Designing a minibinder for a Granulicatella DUF1934 protein

The surface this binder covers is made mostly of beta strands, with a few adjoining loops, and mixes hydrophobic side chains with polar and charged ones. It belongs to the target, a DUF1934 domain-containing protein from Granulicatella.

Target sequence: MIRVHTKIIQAGETLQTELEAKIESIEWKVENEQLALSYQEKETQTKVDLLVSNGEIQLFRKGEVASQLLFQHQKKTKGRYQLAQGQEILFEIKTKNVEVSSDWKKISFEYQLSQLGENLGEFTVNMEILKENIVQ

Starting design, a helical minibinder of 94 residues: MREEDKRIVFRRLRRIISLSDEEFEEVMERIKELIERLLGDEDPEKAEKIFKTLYSNLRYARKSSDPIAQVVLLSLAEQKYGEIIKKVLRKLFE

Here is the predicted structure of the unmutated complex.
Amino acid sequence: MIRVHTKIIQAGETLQTELEAKIESIEWKVENEQLALSYQEKETQTKVDLLVSNGEIQLFRKGEVASQLLFQHQKKTKGRYQLAQGQEILFEIKTKNVEVSSDWKKISFEYQLSQLGENLGEFTVNMEILKENIVQ
Amino acid sequence: MREEDKRIVFRRLRRIISLSDEEFEEVMERIKELIERLLGDEDPEKAEKIFKTLYSNLRYARKSSDPIAQVVLLSLAEQKYGEIIKKVLRKLFE
Repeated sequence: MIRVHTKIIQAGETLQTELEAKIESIEWKVENEQLALSYQEKETQTKVDLLVSNGEIQLFRKGEVASQLLFQHQKKTKGRYQLAQGQEILFEIKTKNVEVSSDWKKISFEYQLSQLGENLGEFTVNMEILKENIVQ
Repeated sequence: MREEDKRIVFRRLRRIISLSDEEFEEVMERIKELIERLLGDEDPEKAEKIFKTLYSNLRYARKSSDPIAQVVLLSLAEQKYGEIIKKVLRKLFE
């Protein structure tokens, strides 16, 4: 099981969301010192693939809306969303921090999204892996 | 569009995506009527495209567990159709 809590600030409004999902696969990749896991967002039947290392998170969504996101501790990266009606959105991700607990069961990151200089929103994400044994 | 107008538009869109399934569909039908009144006589194809895009984006944002999709889809609606959406939302929330 994975629990994902997100706090969003957009246009002066604060939103919070929470998701719980069954982990469909989880693997420690020794060669990269990286945790790889996947789960499904049920309401949209979206497969989420997550690659976690110290200071970096790669997130991929496949479904009606697809995305490829890269978060790097204290760095700017690019993100892409591919929407159902053929719309594609490119944006800049400014990541404040990426933190992973020593047991790799708690993952936290904070970031800001922007497009063409406009702030789209600010995000605080806390992920918790429950009832899983991660073999390192 | 002014920053305060953008704030009001985002607040109203977020309120719409928070509705129940039945309330959401009712509000979207009223939004369709309002868009058609504003644009339908002069540009019925544009009116239909605006509504279909808005409906698709709000429906997905409403159901998605992806907080980035919510932010991105609401920002797109404001950026692409902001003045029309501002007028429609003003009539809806009067």

Every structure and every effect on binding described here comes from computation, not experiment. Each variant mutates the working design, meaning the best binder so far, and is compared with it.

1. Problem: In the binder's helix 1, R7 grazes target A11 and G12, while R14 hydrogen-bonds to target Q10 and rests on L15. In helix 3, Y60 lies against target T44, E64 and V65. How would R7L+R14Y+Y60L change the interaction? Solution: It is predicted to weaken it greatly. No reliable bound structure emerges, and the three mutations cannot be judged separately.

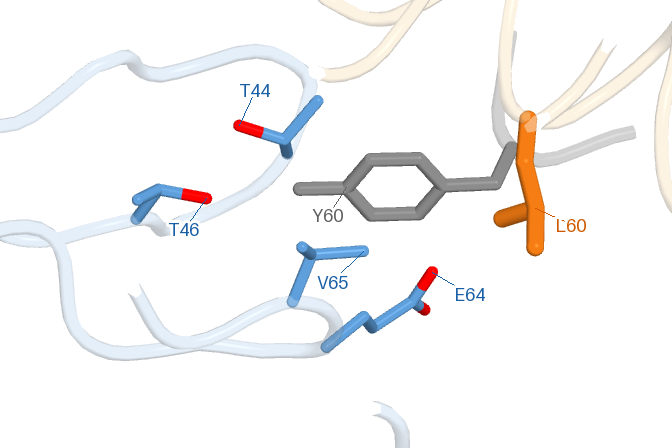
Y60L near target T44, E64 and V65, with the old side chain gray, the new one orange and target residues blue. In every panel, a dashed line is a polar contact in that particular model; a bond that most other predictions lack is treated as absent in the text.

2. Problem: In helix 3, T53 brushes target Q85 and Q87, and binder N57 also skims the latter. In helix 4, Q79 hydrogen-bonds to target Q115. Is T53D+N57A+Q79N an upgrade or a downgrade for binding? Solution: A predicted downgrade. The binder's placement becomes uncertain, so no particular contact can be blamed.

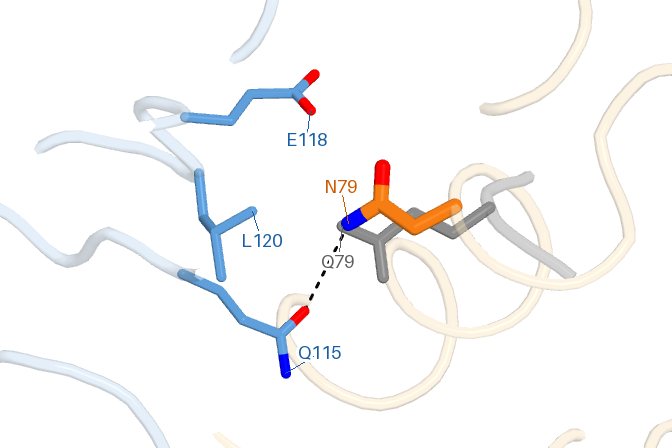
Q79N near target Q115, E118 and L120.

3. Problem: Consider R14A alone, which trims the side chain that meets target Q10 and L15. Does it raise, lower or preserve binding? Solution: It lowers predicted binding, leaving no dependable model of the complex. Arginine apparently serves this design better than alanine, though which of its contacts matters is unclear.

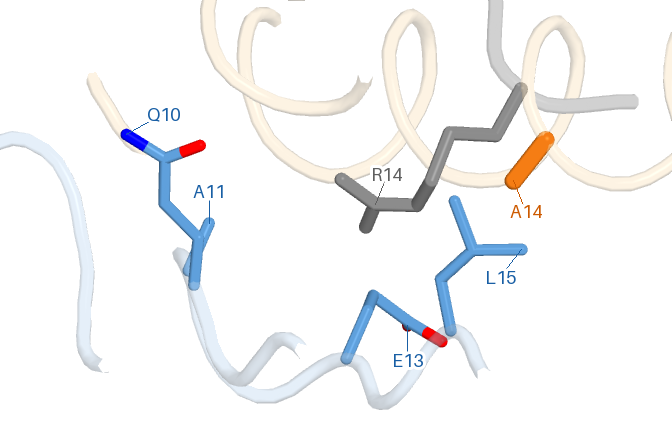
R14A beside target Q10, E13 and L15.

4. Problem: P67, at the start of helix 4, sits against target T6 and I8. Does P67E weaken or strengthen the association? Solution: It sharply weakens the computed association, and no clear binding arrangement is found. Proline may both shape the start of the helix and suit the nonpolar target I8 better than a charged side chain does.

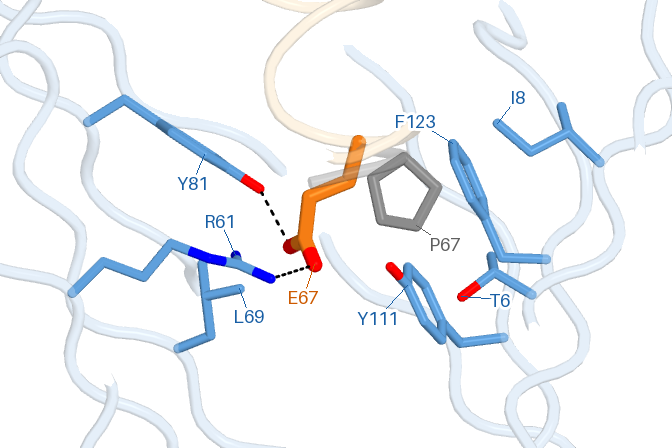
P67E with target T6, I8, R61 and F123.

5. Problem: Binder loop residue S64 grazes target T44. In helix 4, V71 nestles against target Q10, L120 and F123, its backbone hydrogen-bonding to that glutamine, and binder L76 leans on target I89. How would S64N+V71W+L76T change the interaction? Solution: It would be expected to weaken it severely. The complex cannot be modelled with confidence. Crowding by the bulky tryptophan is plausible, but this variant does not isolate it.

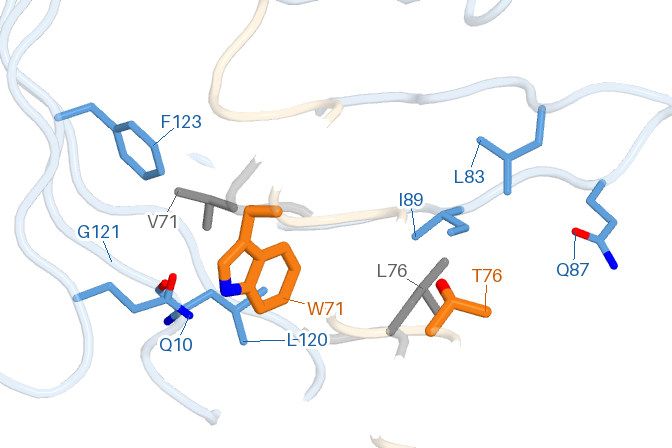
V71W and L76T among target Q10, I89, L120 and F123.

6. Problem: K63, in helix 3, lightly touches target E43 and T44, while binder V71 and L76 cover the hydrophobic target residues I89, L120 and F123. Is K63N+V71Q+L76S an upgrade or a downgrade? Solution: A downgrade in predicted binding, with no trustworthy structure to inspect. Polar side chains may cover this patch poorly, although any of the mutations could contribute.

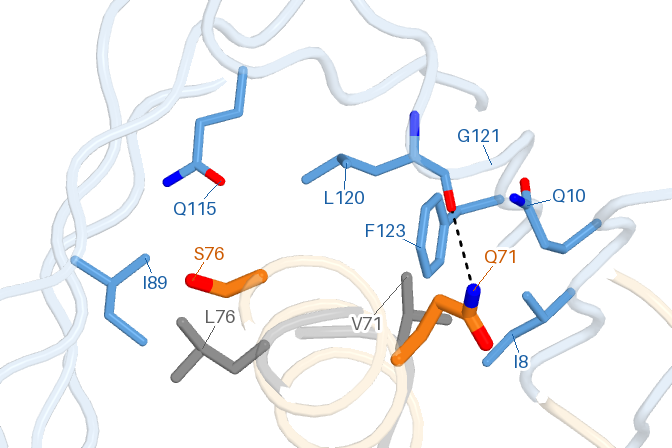
V71Q and L76S among target Q10, I89, L120 and F123.

7. Problem: Binder loop residue D66 forms a salt bridge with target R61 and a hydrogen bond with target Y81. Consider D66W. Does it raise, lower or preserve binding? Solution: It lowers computed binding, and the bound position is uncertain. The likely cost is trading a small charge partner for a large neutral ring.

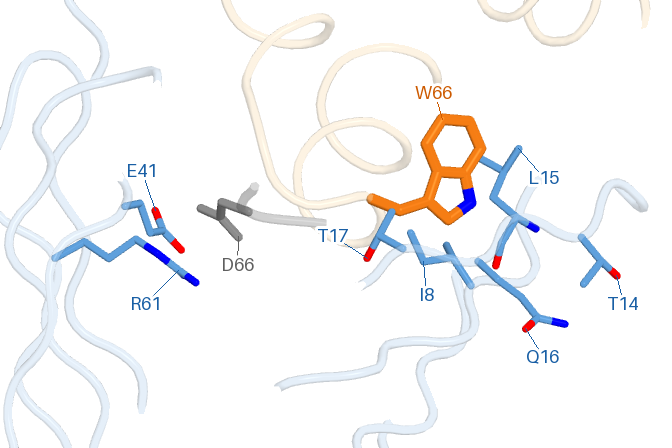
D66W laid onto the earlier design's pose, near target T17, E41 and R61.

8. Problem: Binder R14 meets target Q10 and L15. In helix 4, L73 rests on target L83 and binder Q79 bonds to target Q115. Does R14D+L73A+Q79N weaken or strengthen the association? Solution: It does neither in the prediction, so the starting design remains the working design. D14 just reaches target L15, and the other two new residues make no lasting contact. Gains elsewhere, such as binder I68 against target F91, may compensate.

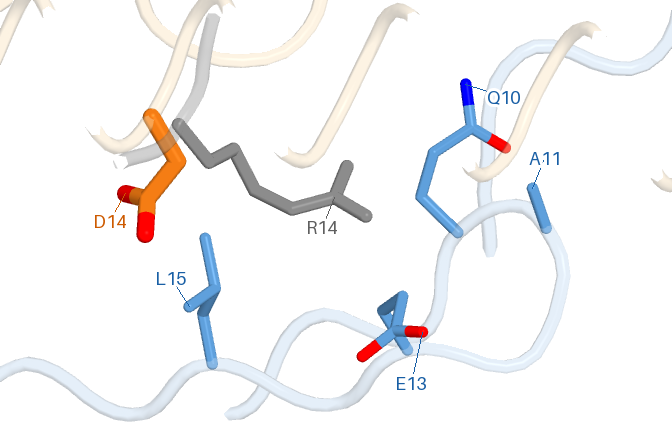
R14D beside target Q10, E13 and L15.

9. Problem: Binder N57 skims target Q87. Loop residue S65 contacts target L19 and E41 and hydrogen-bonds to target E43. In helix 4, I68 lies among target Y81, Y111 and F123. How would N57Y+S65D+I68E change the interaction? Solution: It is predicted to strengthen it, and all three mutations enter the working design. E68 forms a salt bridge with target R61 and a hydrogen bond with target Y111. D65 bonds to the backbone of target E43 and T44, despite nearby negative charges, while binder Y57 only grazes target L83. The new polar pairings probably help, since tyrosine hydroxyls and a nearby arginine can accommodate an acid even among aromatic rings, but no single mutation can be credited.

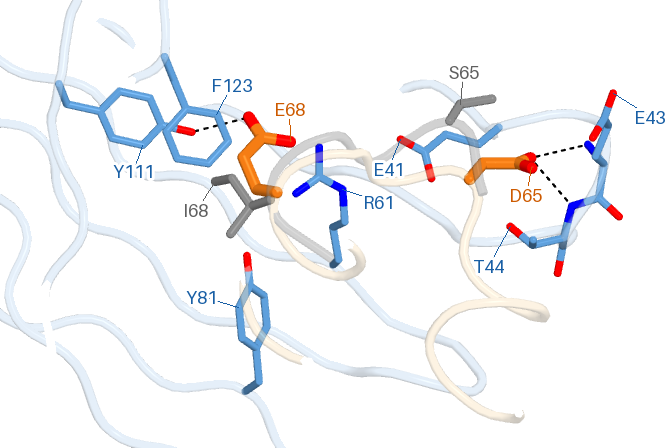
I68E and S65D with target E43, T44, R61 and Y111.

10. Problem: Binder L76 still rests on target I89. Is L76V an upgrade or a downgrade? Solution: Neither; the prediction is a sideways move, and leucine stays. The shorter valine only brushes target I89 and Q115, but binder V72 now contacts that isoleucine, perhaps making up the difference.

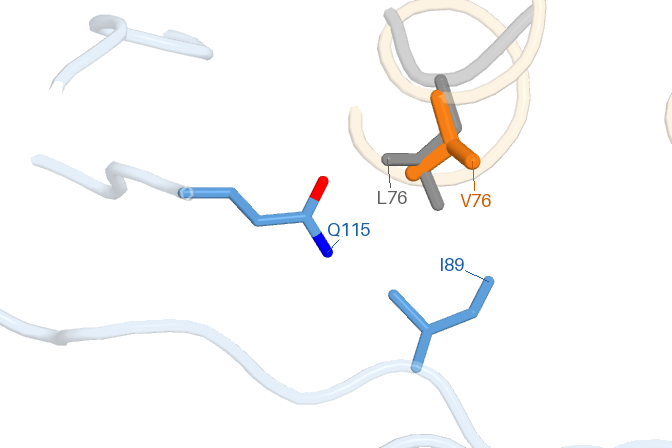
L76V beside target I89 and Q115.

11. Problem: In helix 1, R7 now lies against target E13, and F10 against target Q10 and A11. Binder L76 covers target I89. Consider R7E+F10A+L76E. Does it raise, lower or preserve binding? Solution: It lowers modelled binding. E76 keeps the contact with target I89 and adds a hydrogen bond to target Q115. Binder E7 rests on target A11, which binder A10 scarcely reaches. Losing the ring and adding an acid near target E13 may outweigh the new bond.

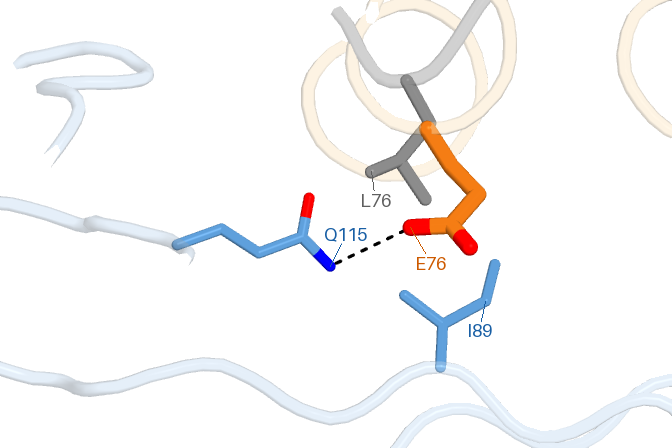
L76E beside target I89 and Q115.

12. Problem: Binder D65 bonds to the backbone of target E43 and T44, while binder L73 and L76 cover target L83 and I89, respectively. Does D65Y+L73S+L76A weaken or strengthen the association? Solution: It weakens the predicted association. Y65 lies against target E43 without those hydrogen bonds, and binder S73 and A76 hardly reach their partners. Both the lost bonds and the thinner hydrophobic cover could be responsible.

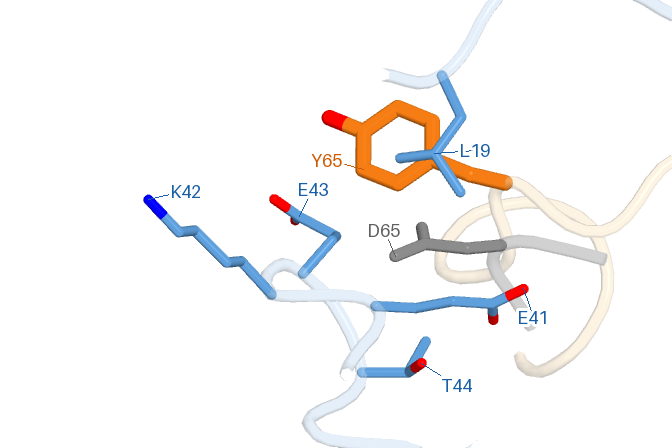
D65Y near target E41, E43 and T44.

13. Problem: In helix 1, E3 touches target A11, and R14 meets target Q10 and L15. Binder L76 sits on target I89. How would E3V+R14S+L76F change the interaction? Solution: It would weaken it greatly, according to the prediction. F76 contacts target I89 and Q115, but binder V3 and S14 have no steady partner, and binder F10 loses target A11. A looser helix 1 is one possible cause, though the larger ring at position 76 is not ruled out.

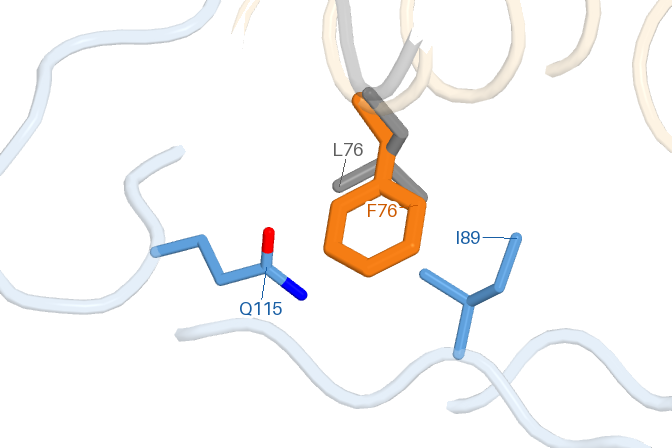
L76F beside target I89 and Q115.

14. Problem: The ring of binder F10 lies over target Q10 and A11. Is F10M an upgrade or a downgrade? Solution: A computed downgrade. Methionine keeps only target Q10, and the salt bridge from binder K6 to target E118 disappears. A flat, rigid ring probably covers this stretch of strand and loop better than a flexible chain.

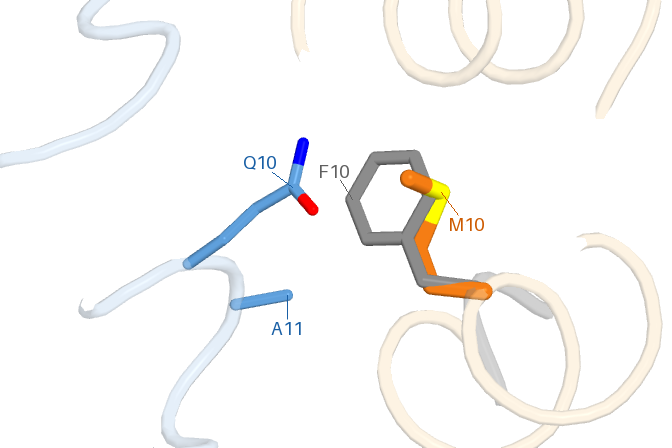
F10M beside target Q10 and A11.

15. Problem: S75, in helix 4, hydrogen-bonds to target Q10 and to the backbone of target L120, which it also rests against. Consider S75T. Does it raise, lower or preserve binding? Solution: It raises predicted binding greatly and joins the working design. T75 stays against target L120 but makes neither hydrogen bond. Elsewhere, binder F10 gains target E13 and L15, and binder A69 gains target V65, while binder R14 loses its bond to target Q10. The added methyl group may favor a snugger overall fit, though the contacts do not fully explain so large a gain.

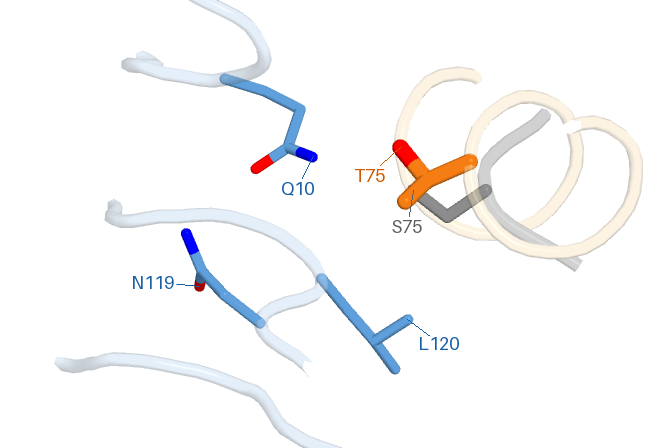
S75T with target Q10, N119 and L120.

16. Problem: Binder loop residue S64 now grazes target V65. Does S64V weaken or strengthen the association? Solution: It weakens the modelled association. V64 does settle against target V65, but binder A69 loses that same partner, and binder Y60 loses its packing against target A84. The branched side chain may disturb the loop, buying one contact at the expense of others.

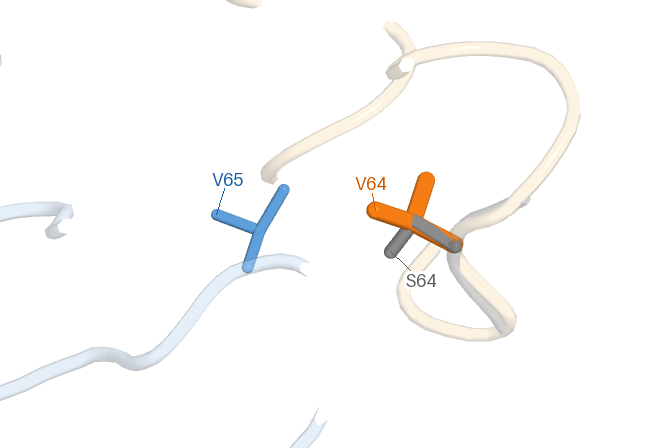
S64V beside target V65.

17. Problem: Binder R7 touches target A11 and forms a salt bridge with target E13, and binder R14 rests on target L15. Binder D65 hydrogen-bonds to the backbone and side chain of target T44. How would R7T+R14E+D65G change the interaction? Solution: It is expected to weaken it. T7 bonds to the backbone of target A11, but binder E14 has no stable partner and G65 only skims target T44. Binder F10 also loses target Q10, E13 and L15. Looser attachment of both helix 1 and the loop is a likely explanation.

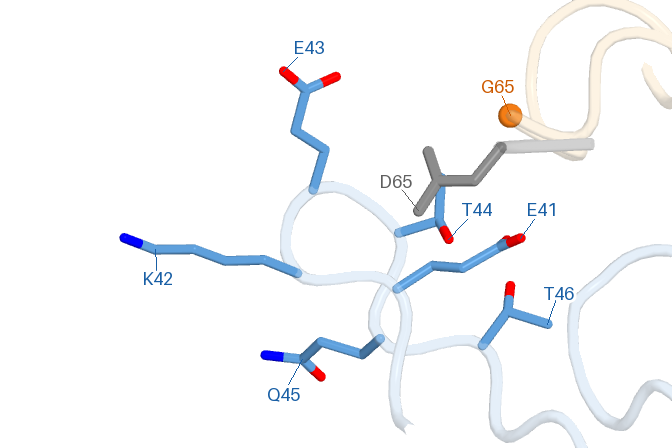
D65G near target E41, E43 and T44.

18. Problem: S56, in helix 3, makes glancing contact with target Q87. Is S56I an upgrade or a downgrade? Solution: Neither; predicted binding is about the same, and serine stays. Isoleucine merely brushes target L83 and Q87, suggesting that this position is too peripheral for the extra bulk to matter.

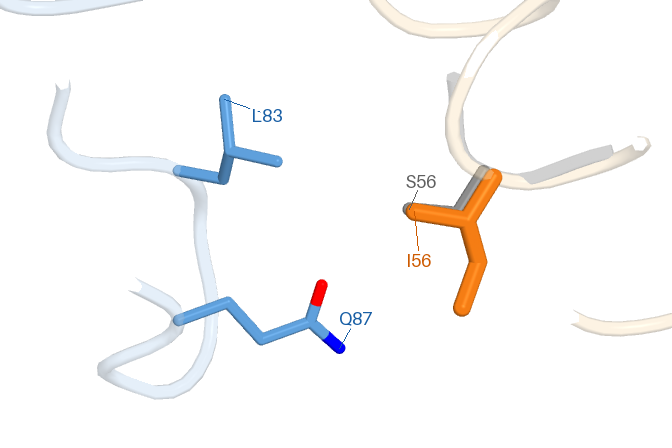
S56I near target L83 and Q87.

The best design overall carries N57Y+S65D+I68E+S75T. Its interface is modelled with confidence, and it is predicted to bind far better than the starting design.

Final sequence: MREEDKRIVFRRLRRIISLSDEEFEEVMERIKELIERLLGDEDPEKAEKIFKTLYSYLRYARKSDDPEAQVVLLTLAEQKYGEIIKKVLRKLFE

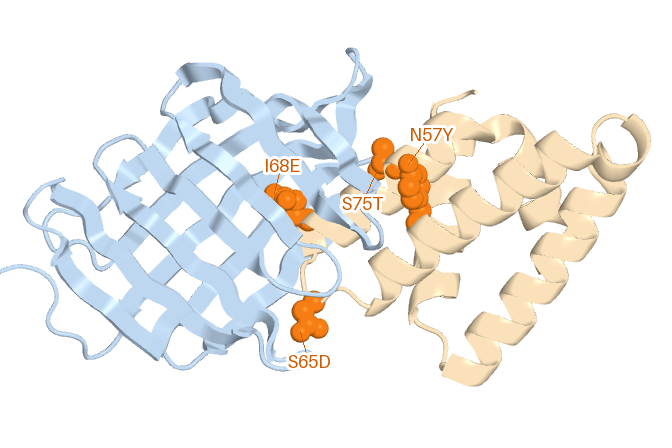
The final complex, with the target pale blue, the binder pale orange and the side chains that differ from the start as orange spheres.

The predictions favor a binder whose helix 4 lays modestly sized side chains across the target's strands. Binder V71 meets target I8 and Q10, binder V72 meets target Y81 and L120, and binder L76 meets target I89 and L120. Threonine at position 75, also against target L120, is the clearest single improvement. Proline is much preferred to glutamate at 67, and valine can stand in for leucine at 76.

Around the start of that helix, the predictions favor acids with specific partners. Binder D65 hydrogen-bonds to target T44, binder D66 pairs with target R61, and binder E68 hydrogen-bonds to target Y81 and Y111, although the acids at 65 and 68 arrive together with N57Y and their shares are unknown. In helix 3, Y60 covers target V65, L83 and A84. Helix 1 does best with an aromatic ring at 10, while its R7 and R11 pair with target E13 and its R14 rests on target L15.

The single mutations predicted to hurt are F10M, R14A, S64V, D66W and P67E, though aspartate at 14 is tolerated in one combination. Bulky or polar residues at 71 and 76 also look risky, on the evidence of combined mutations only. An added contact does not guarantee better predicted binding to this surface, so each one should be weighed against what the rest of the interface gives up.